The target was a protein from Otophysi fishes containing an interleukin-8-like chemokine domain.

Target sequence: MSTAAAALLLFTAVFWGKTEAFSDDALDCCLSTSGQLVPRHIVVSYMVQSQDTGCSLSATVFITRKGKRLCSPPPEHKAYPWVAKLIAHLEKLQEKQHNKRQ

Starting design, a 90-residue helical minibinder: SEEIEALQVVIAYLKYVEQEAKEGNYDPDDIRRFREVMREHEEVLSERVHELGRRFIEAFRRGDRRGMVRVLREMEEEYERLLREEAAAQ

Modelled complex:
Amino acid sequence: MSTAAAALLLFTAVFWGKTEAFSDDALDCCLSTSGQLVPRHIVVSYMVQSQDTGCSLSATVFITRKGKRLCSPPPEHKAYPWVAKLIAHLEKLQEKQHNKRQ
Amino acid sequence: SEEIEALQVVIAYLKYVEQEAKEGNYDPDDIRRFREVMREHEEVLSERVHELGRRFIEAFRRGDRRGMVRVLREMEEEYERLLREEAAAQ
């Protein structure tokens, strides 16, 4: 008679993305930006680059649902107020997804 | 103006769909979401823009990327016309 008890050792290291990520210094930098409006329906995340993060250009990098990078102006750019609005939208989505996991 | 802002969103979305098509990606979900974008702005968009939207969807369904590009250029012309009219009204 075997009474083997299977002990399932799950290494469930869940890495949570922080909204204030401090590990963005390894990213490929945008070398130029497009002022073309990025519709919120296609993006899932973003990063901001600047000289403080080791990039020569201030820009916003939007990541699409299909995994592509879109190089947009920085959120402070007065001619493109939609950038800051899109960032705010994405921040709300990330906050909701984090709350559901908790 | 609400009309000008709405048309900007429509054009931006269609440019995304056309760029995916240029890479060979015809995703029906992109058209479903486009219909939602058009419905969100239905009351402020002109009948001409609604007609252009229908033409874009038809071209997408046929895999007719050239037709999609032509519609985008007509929408951009409509956008520029609205901008000129707004400036002239000052």

The site on the target comprised a largely nonpolar loop (Q36, L37, V38, P39), the helical residues after it (R40, H41, I42), and a basic patch running from a loop (R65, K66) into a strand (K68), with L70 nearby. The binder met it mainly with helices 1 and 2 and the loop between them. All structures and outcomes here were computed, and none was checked by experiment. Each mutant was built on the best design so far, called the parent, and compared with it.

Swapping in E20->D gave a binder predicted to be stronger than the start. In helix 1, both acids formed salt bridges with target K66 and K68. With the shorter one, binder D27 came to rest against target K66, while binder Y16 lost its hydrogen bond to that lysine. Aspartate may have let the lysines settle more snugly among the binder's acids. This mutant became the parent.

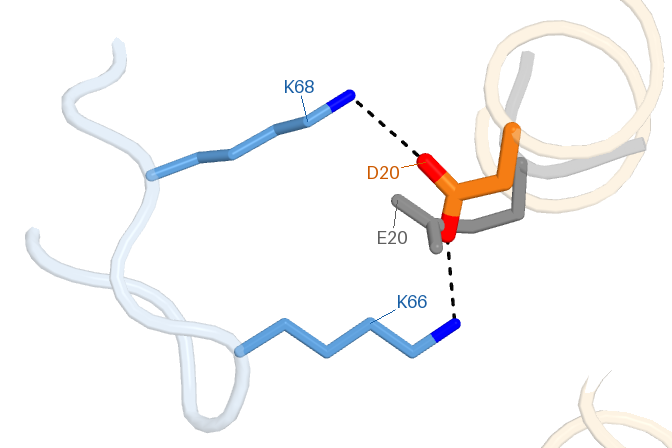
E20->D beside target K66 and K68, with the old side chain gray, the new one orange and target residues blue. The close-ups each come from a single predicted structure, whose polar contacts are dashed; some don't hold up in repeat predictions, and the text doesn't count them.

With Y16->F on the binder, predicted affinity increased relative to the parent. Both rings lay against target Q36, V38, P39, I42 and L70 from helix 1. The tyrosine no longer had its hydrogen bond to target K66, so removing the hydroxyl plausibly spared the cost of burying an unpaired polar group. The swap was kept.

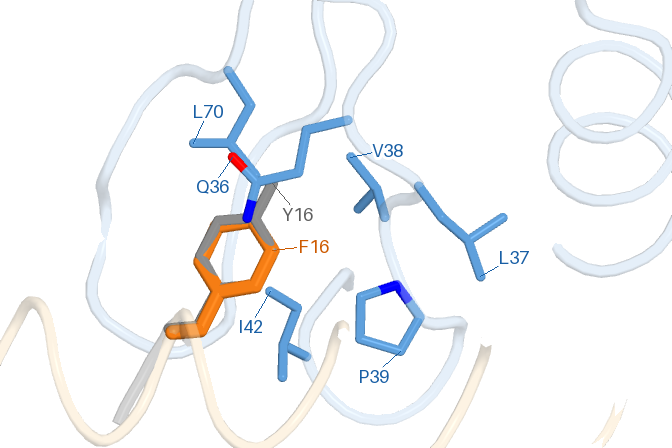
Y16->F among target Q36, L37, V38, P39, I42 and L70.

Mutant E40->N versus the parent: predicted far worse. The helix 2 glutamate had made a salt bridge with target R40 and a hydrogen bond with target H41. Asparagine held no lasting contact, probably lacking both the charge and the reach. E40 stayed.

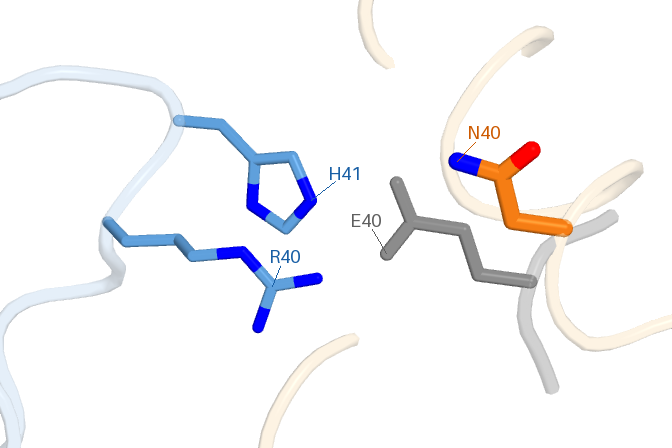
E40->N with target R40 and H41.

With V9->I and Q19->R included, the binder was predicted to track the parent closely. Both sat in helix 1. V9 had grazed target L37 and H41, and isoleucine grazed only the histidine. Arginine turned a faint contact with target Q36 into a hydrogen bond, but the pair brought no net gain and was dropped.

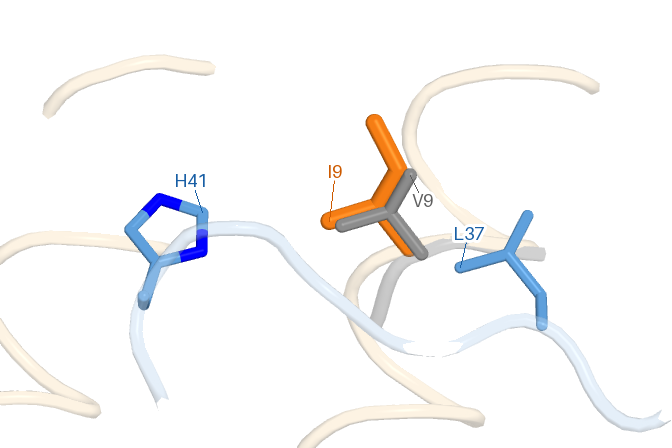
V9->I with target L37 and H41.

Note on A12->V: modelled binding fell sharply. The helix 1 alanine had rested on target L37. Valine touched target P39 as well, but binder F16 lost its packing against target Q36 and V38. The extra bulk seemed to wedge the target loop away from the ring. A12 stayed.

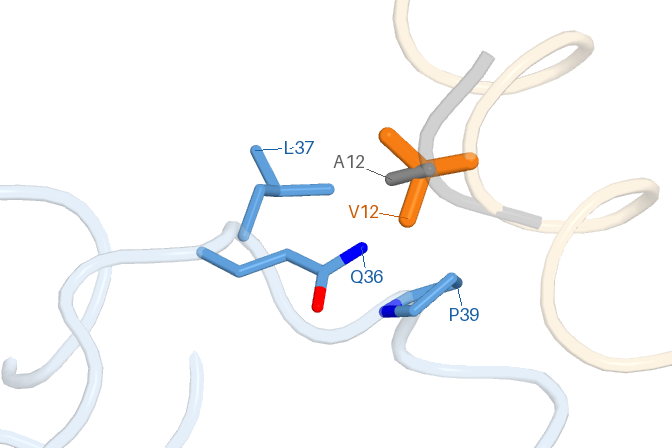
A12->V with target Q36, L37 and P39.

Swapping in I57->V left predicted binding much like the parent's. Neither side chain kept contact with the target from this spot in helix 3, which likely explained why losing one carbon mattered little. The parent was unchanged.

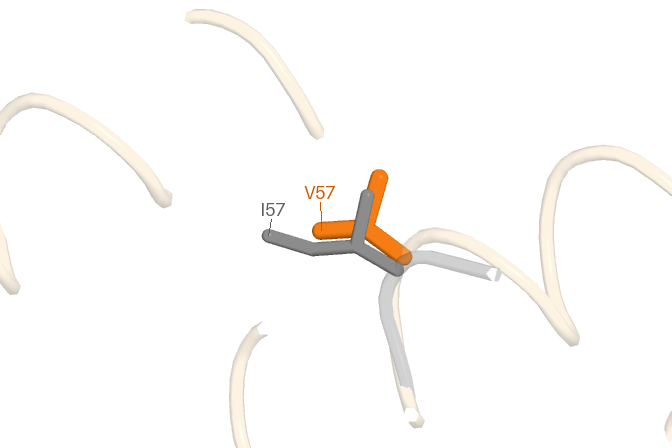
I57->V, with no target residue close enough to draw.

With Q8->H and N25->D on the binder, computed affinity rose above the parent's. In helix 1, histidine leaned on target L37 as glutamine had. In the loop, N25 had had no stable partner on the target, whereas aspartate formed a salt bridge with target K66. That added charge pair was a plausible cause, but neither swap was tried alone, so the credit could not be assigned. Both were carried forward.

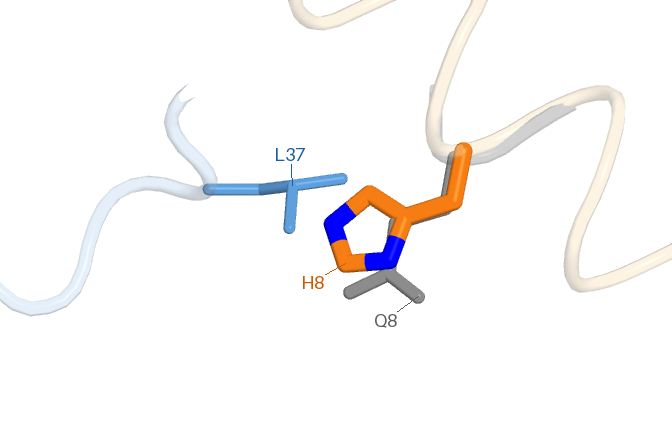
Q8->H with target L37.

Mutant D20->N versus the parent: predicted worse. The salt bridges to target K66 and K68 gave way to simple packing on the former and a hydrogen bond to the latter. Packing was also lost between binder F16 and target Q36, and between binder D27 and target K66. Since asparagine is nearly the same shape as aspartate, the result pointed to the charge. D20 stayed.

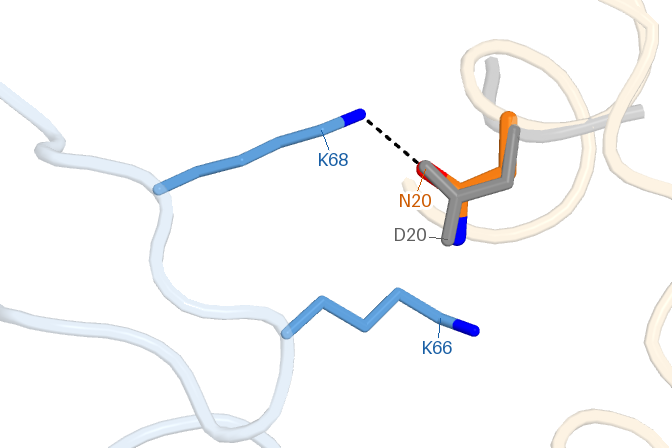
D20->N with target K66 and K68.

With F16->W and D30->N included, the binder was expected to underperform the parent by a wide margin. Tryptophan kept target I42 and reached target K66, but gave up target Q36, V38, P39 and L70. In helix 2, the salt bridge from position 30 to target K66 faded to a glancing touch. Binder D27 also stopped packing against that lysine, while binder V9 settled on target L37. An oversized ring, a missing charge or both could have been responsible. Neither swap was kept.

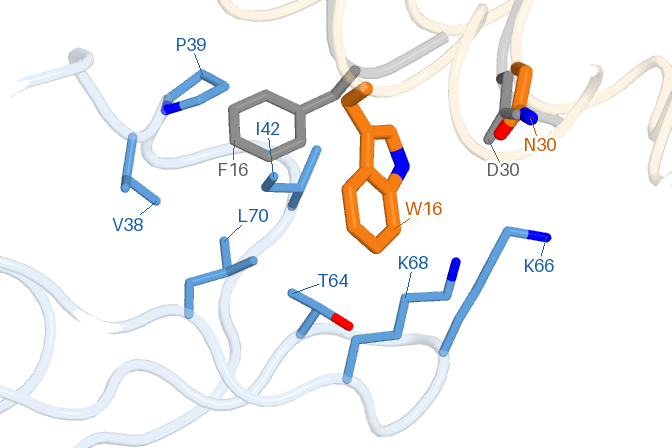
F16->W and D30->N with target V38, P39, I42, T64, K66, K68 and L70.

Note on F16->I: predicted binding dropped steeply. The mutant could not be placed reliably on the target, so there were no new contacts to read. Phenylalanine had spanned target Q36, V38, P39, I42 and L70, a surface that a shorter, branched side chain presumably could not cover. F16 stayed.

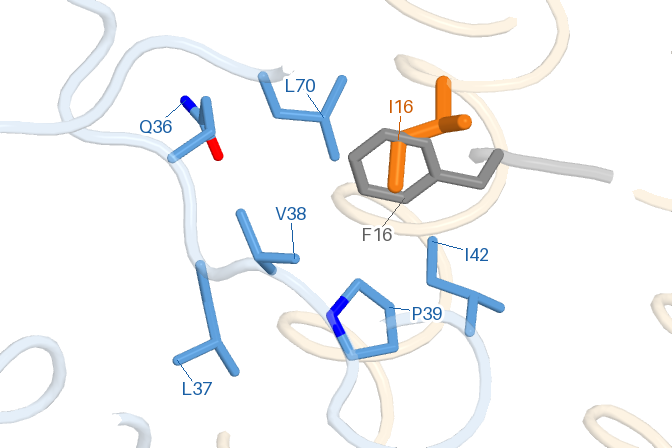
F16->I with target Q36, L37, V38, P39, I42 and L70.

Swapping in V9->Q and R33->D gave a binder modelled as much weaker. Glutamine brushed target P39 and R40, in addition to the target L37 and H41 that valine had grazed. In helix 2, R33 had lain against the like-charged target R65, and aspartate made a salt bridge there instead. These contacts did not explain the loss. A polar amide beside a nonpolar surface might have been costly, but neither swap was isolated. Both were discarded.

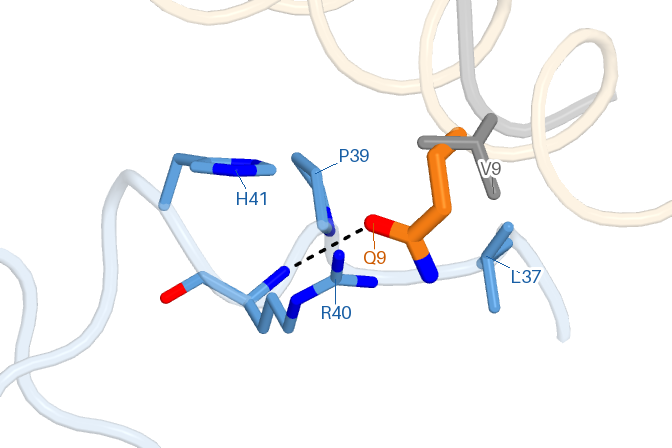
V9->Q with target L37, P39, R40 and H41.

With R33->M on the binder, predicted affinity roughly matched the parent's. Methionine left target R65 and lay against target H41. Relief from charge repulsion may have been offset by the loss of arginine's packing. The parent kept R33.

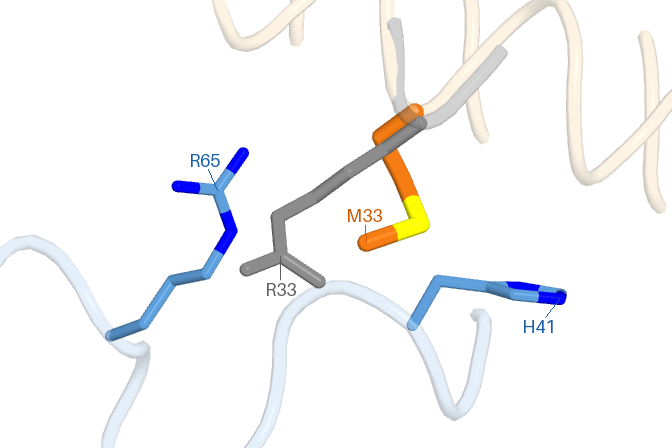
R33->M with target H41 and R65.

Binder mutant H41->Y versus the parent: predicted about equivalent. The binder's own H41, in helix 2, had made no consistent contact with the target. Tyrosine skimmed target R40 and H41, and binder D29 gained a salt bridge with target R65. These additions were perhaps too peripheral to matter, and the swap was not kept.

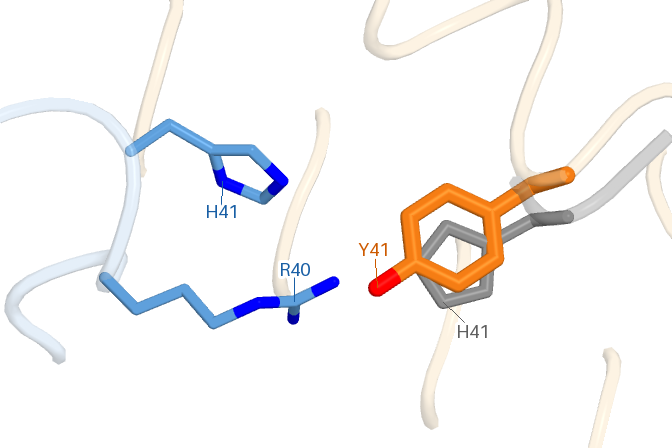
Binder H41->Y with target R40 and H41.

With V37->F included, the binder was predicted to fall far short of the parent. Both side chains pressed on target H41 from helix 2, but with phenylalanine, binder E40 lost its hydrogen bond to that histidine. New packing between binder D20 and target K66 did not compensate. The large ring probably crowded the histidine out of its favorable arrangement. V37 stayed.

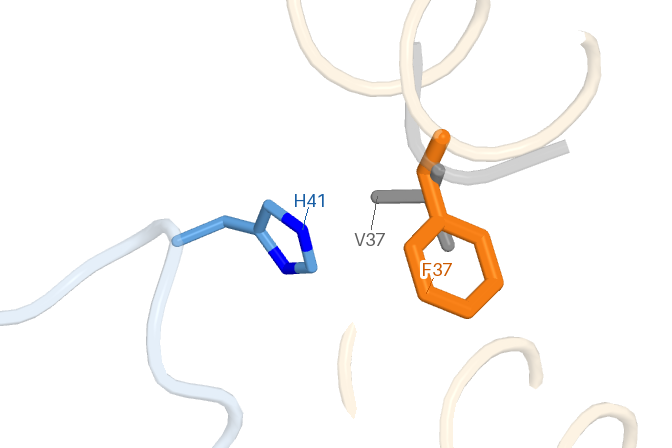
V37->F with target H41.

Note on E40->Y: computed binding went down greatly. No trustworthy bound arrangement emerged, so the tyrosine's contacts were unknown. A neutral ring could not replace the salt bridge to target R40, and it may also have broken the hydrogen bond to target H41. Together with the asparagine mutant, this suggested a need for the acid. E40 was retained.

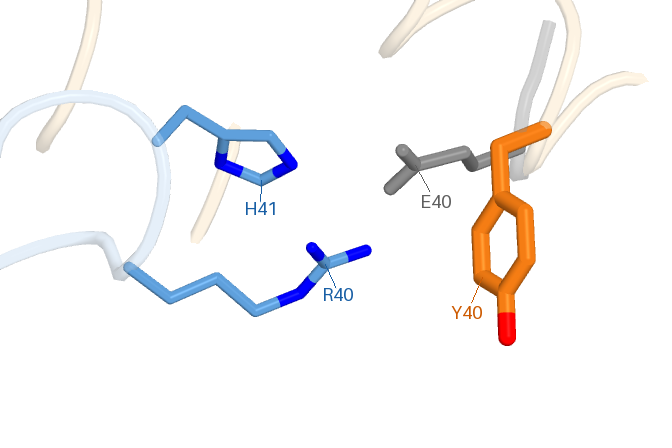
E40->Y laid onto the parent's pose, with target R40 and H41.

Swapping in D20->Q gave a binder predicted to be weaker than the parent. Glutamine only brushed target K66 and K68, where aspartate had formed salt bridges, and binder F16 lost its hold on target Q36. As with asparagine, a neutral amide seemed a poorer partner for the lysines. D20 remained.

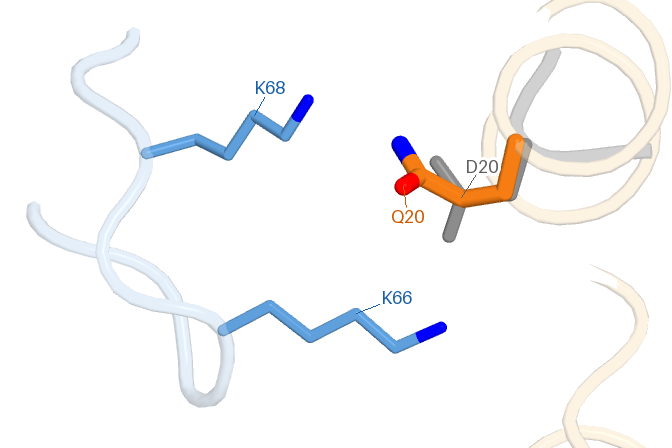
D20->Q with target K66 and K68.

The best design overall carried Q8->H, Y16->F, E20->D and N25->D. It was predicted to bind far better than the start, with a confidently modelled interface.

Final sequence: SEEIEALHVVIAYLKFVEQDAKEGDYDPDDIRRFREVMREHEEVLSERVHELGRRFIEAFRRGDRRGMVRVLREMEEEYERLLREEAAAQ

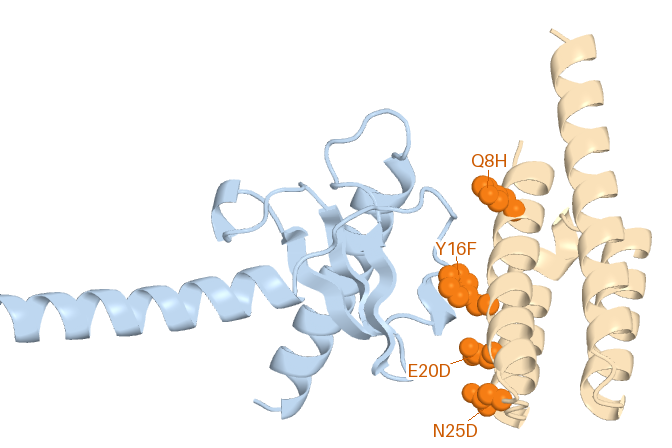
The whole final complex, with the target pale blue, the binder pale orange and side chains that differ from the start as orange spheres.

Against the target's nonpolar surface, the predictions favored a close fit from helix 1. Binder F16 covered the patch around target V38, P39, I42 and L70, supported by binder H8 on target L37 and binder Y13 on target P39, H41 and I42. Position 16 did best as a plain phenyl ring: tyrosine was poorer, isoleucine far poorer, and tryptophan appeared only in an unfavorable double mutant. Small side chains were preferred at binder A12 and V37, where added bulk cost neighboring contacts.

Against the target's basic residues, the predictions favored well-placed acids. These were aspartate at binder position 20 for target K66 and K68, surrounded by binder E23, D25, D27 and D30, and glutamate at position 40 for target R40 and H41. Neutral replacements at 20 or 40 were the ones to avoid. Charge matching did not help everywhere, since no mutant that eased repulsion or added a salt bridge at target R65 improved predicted binding.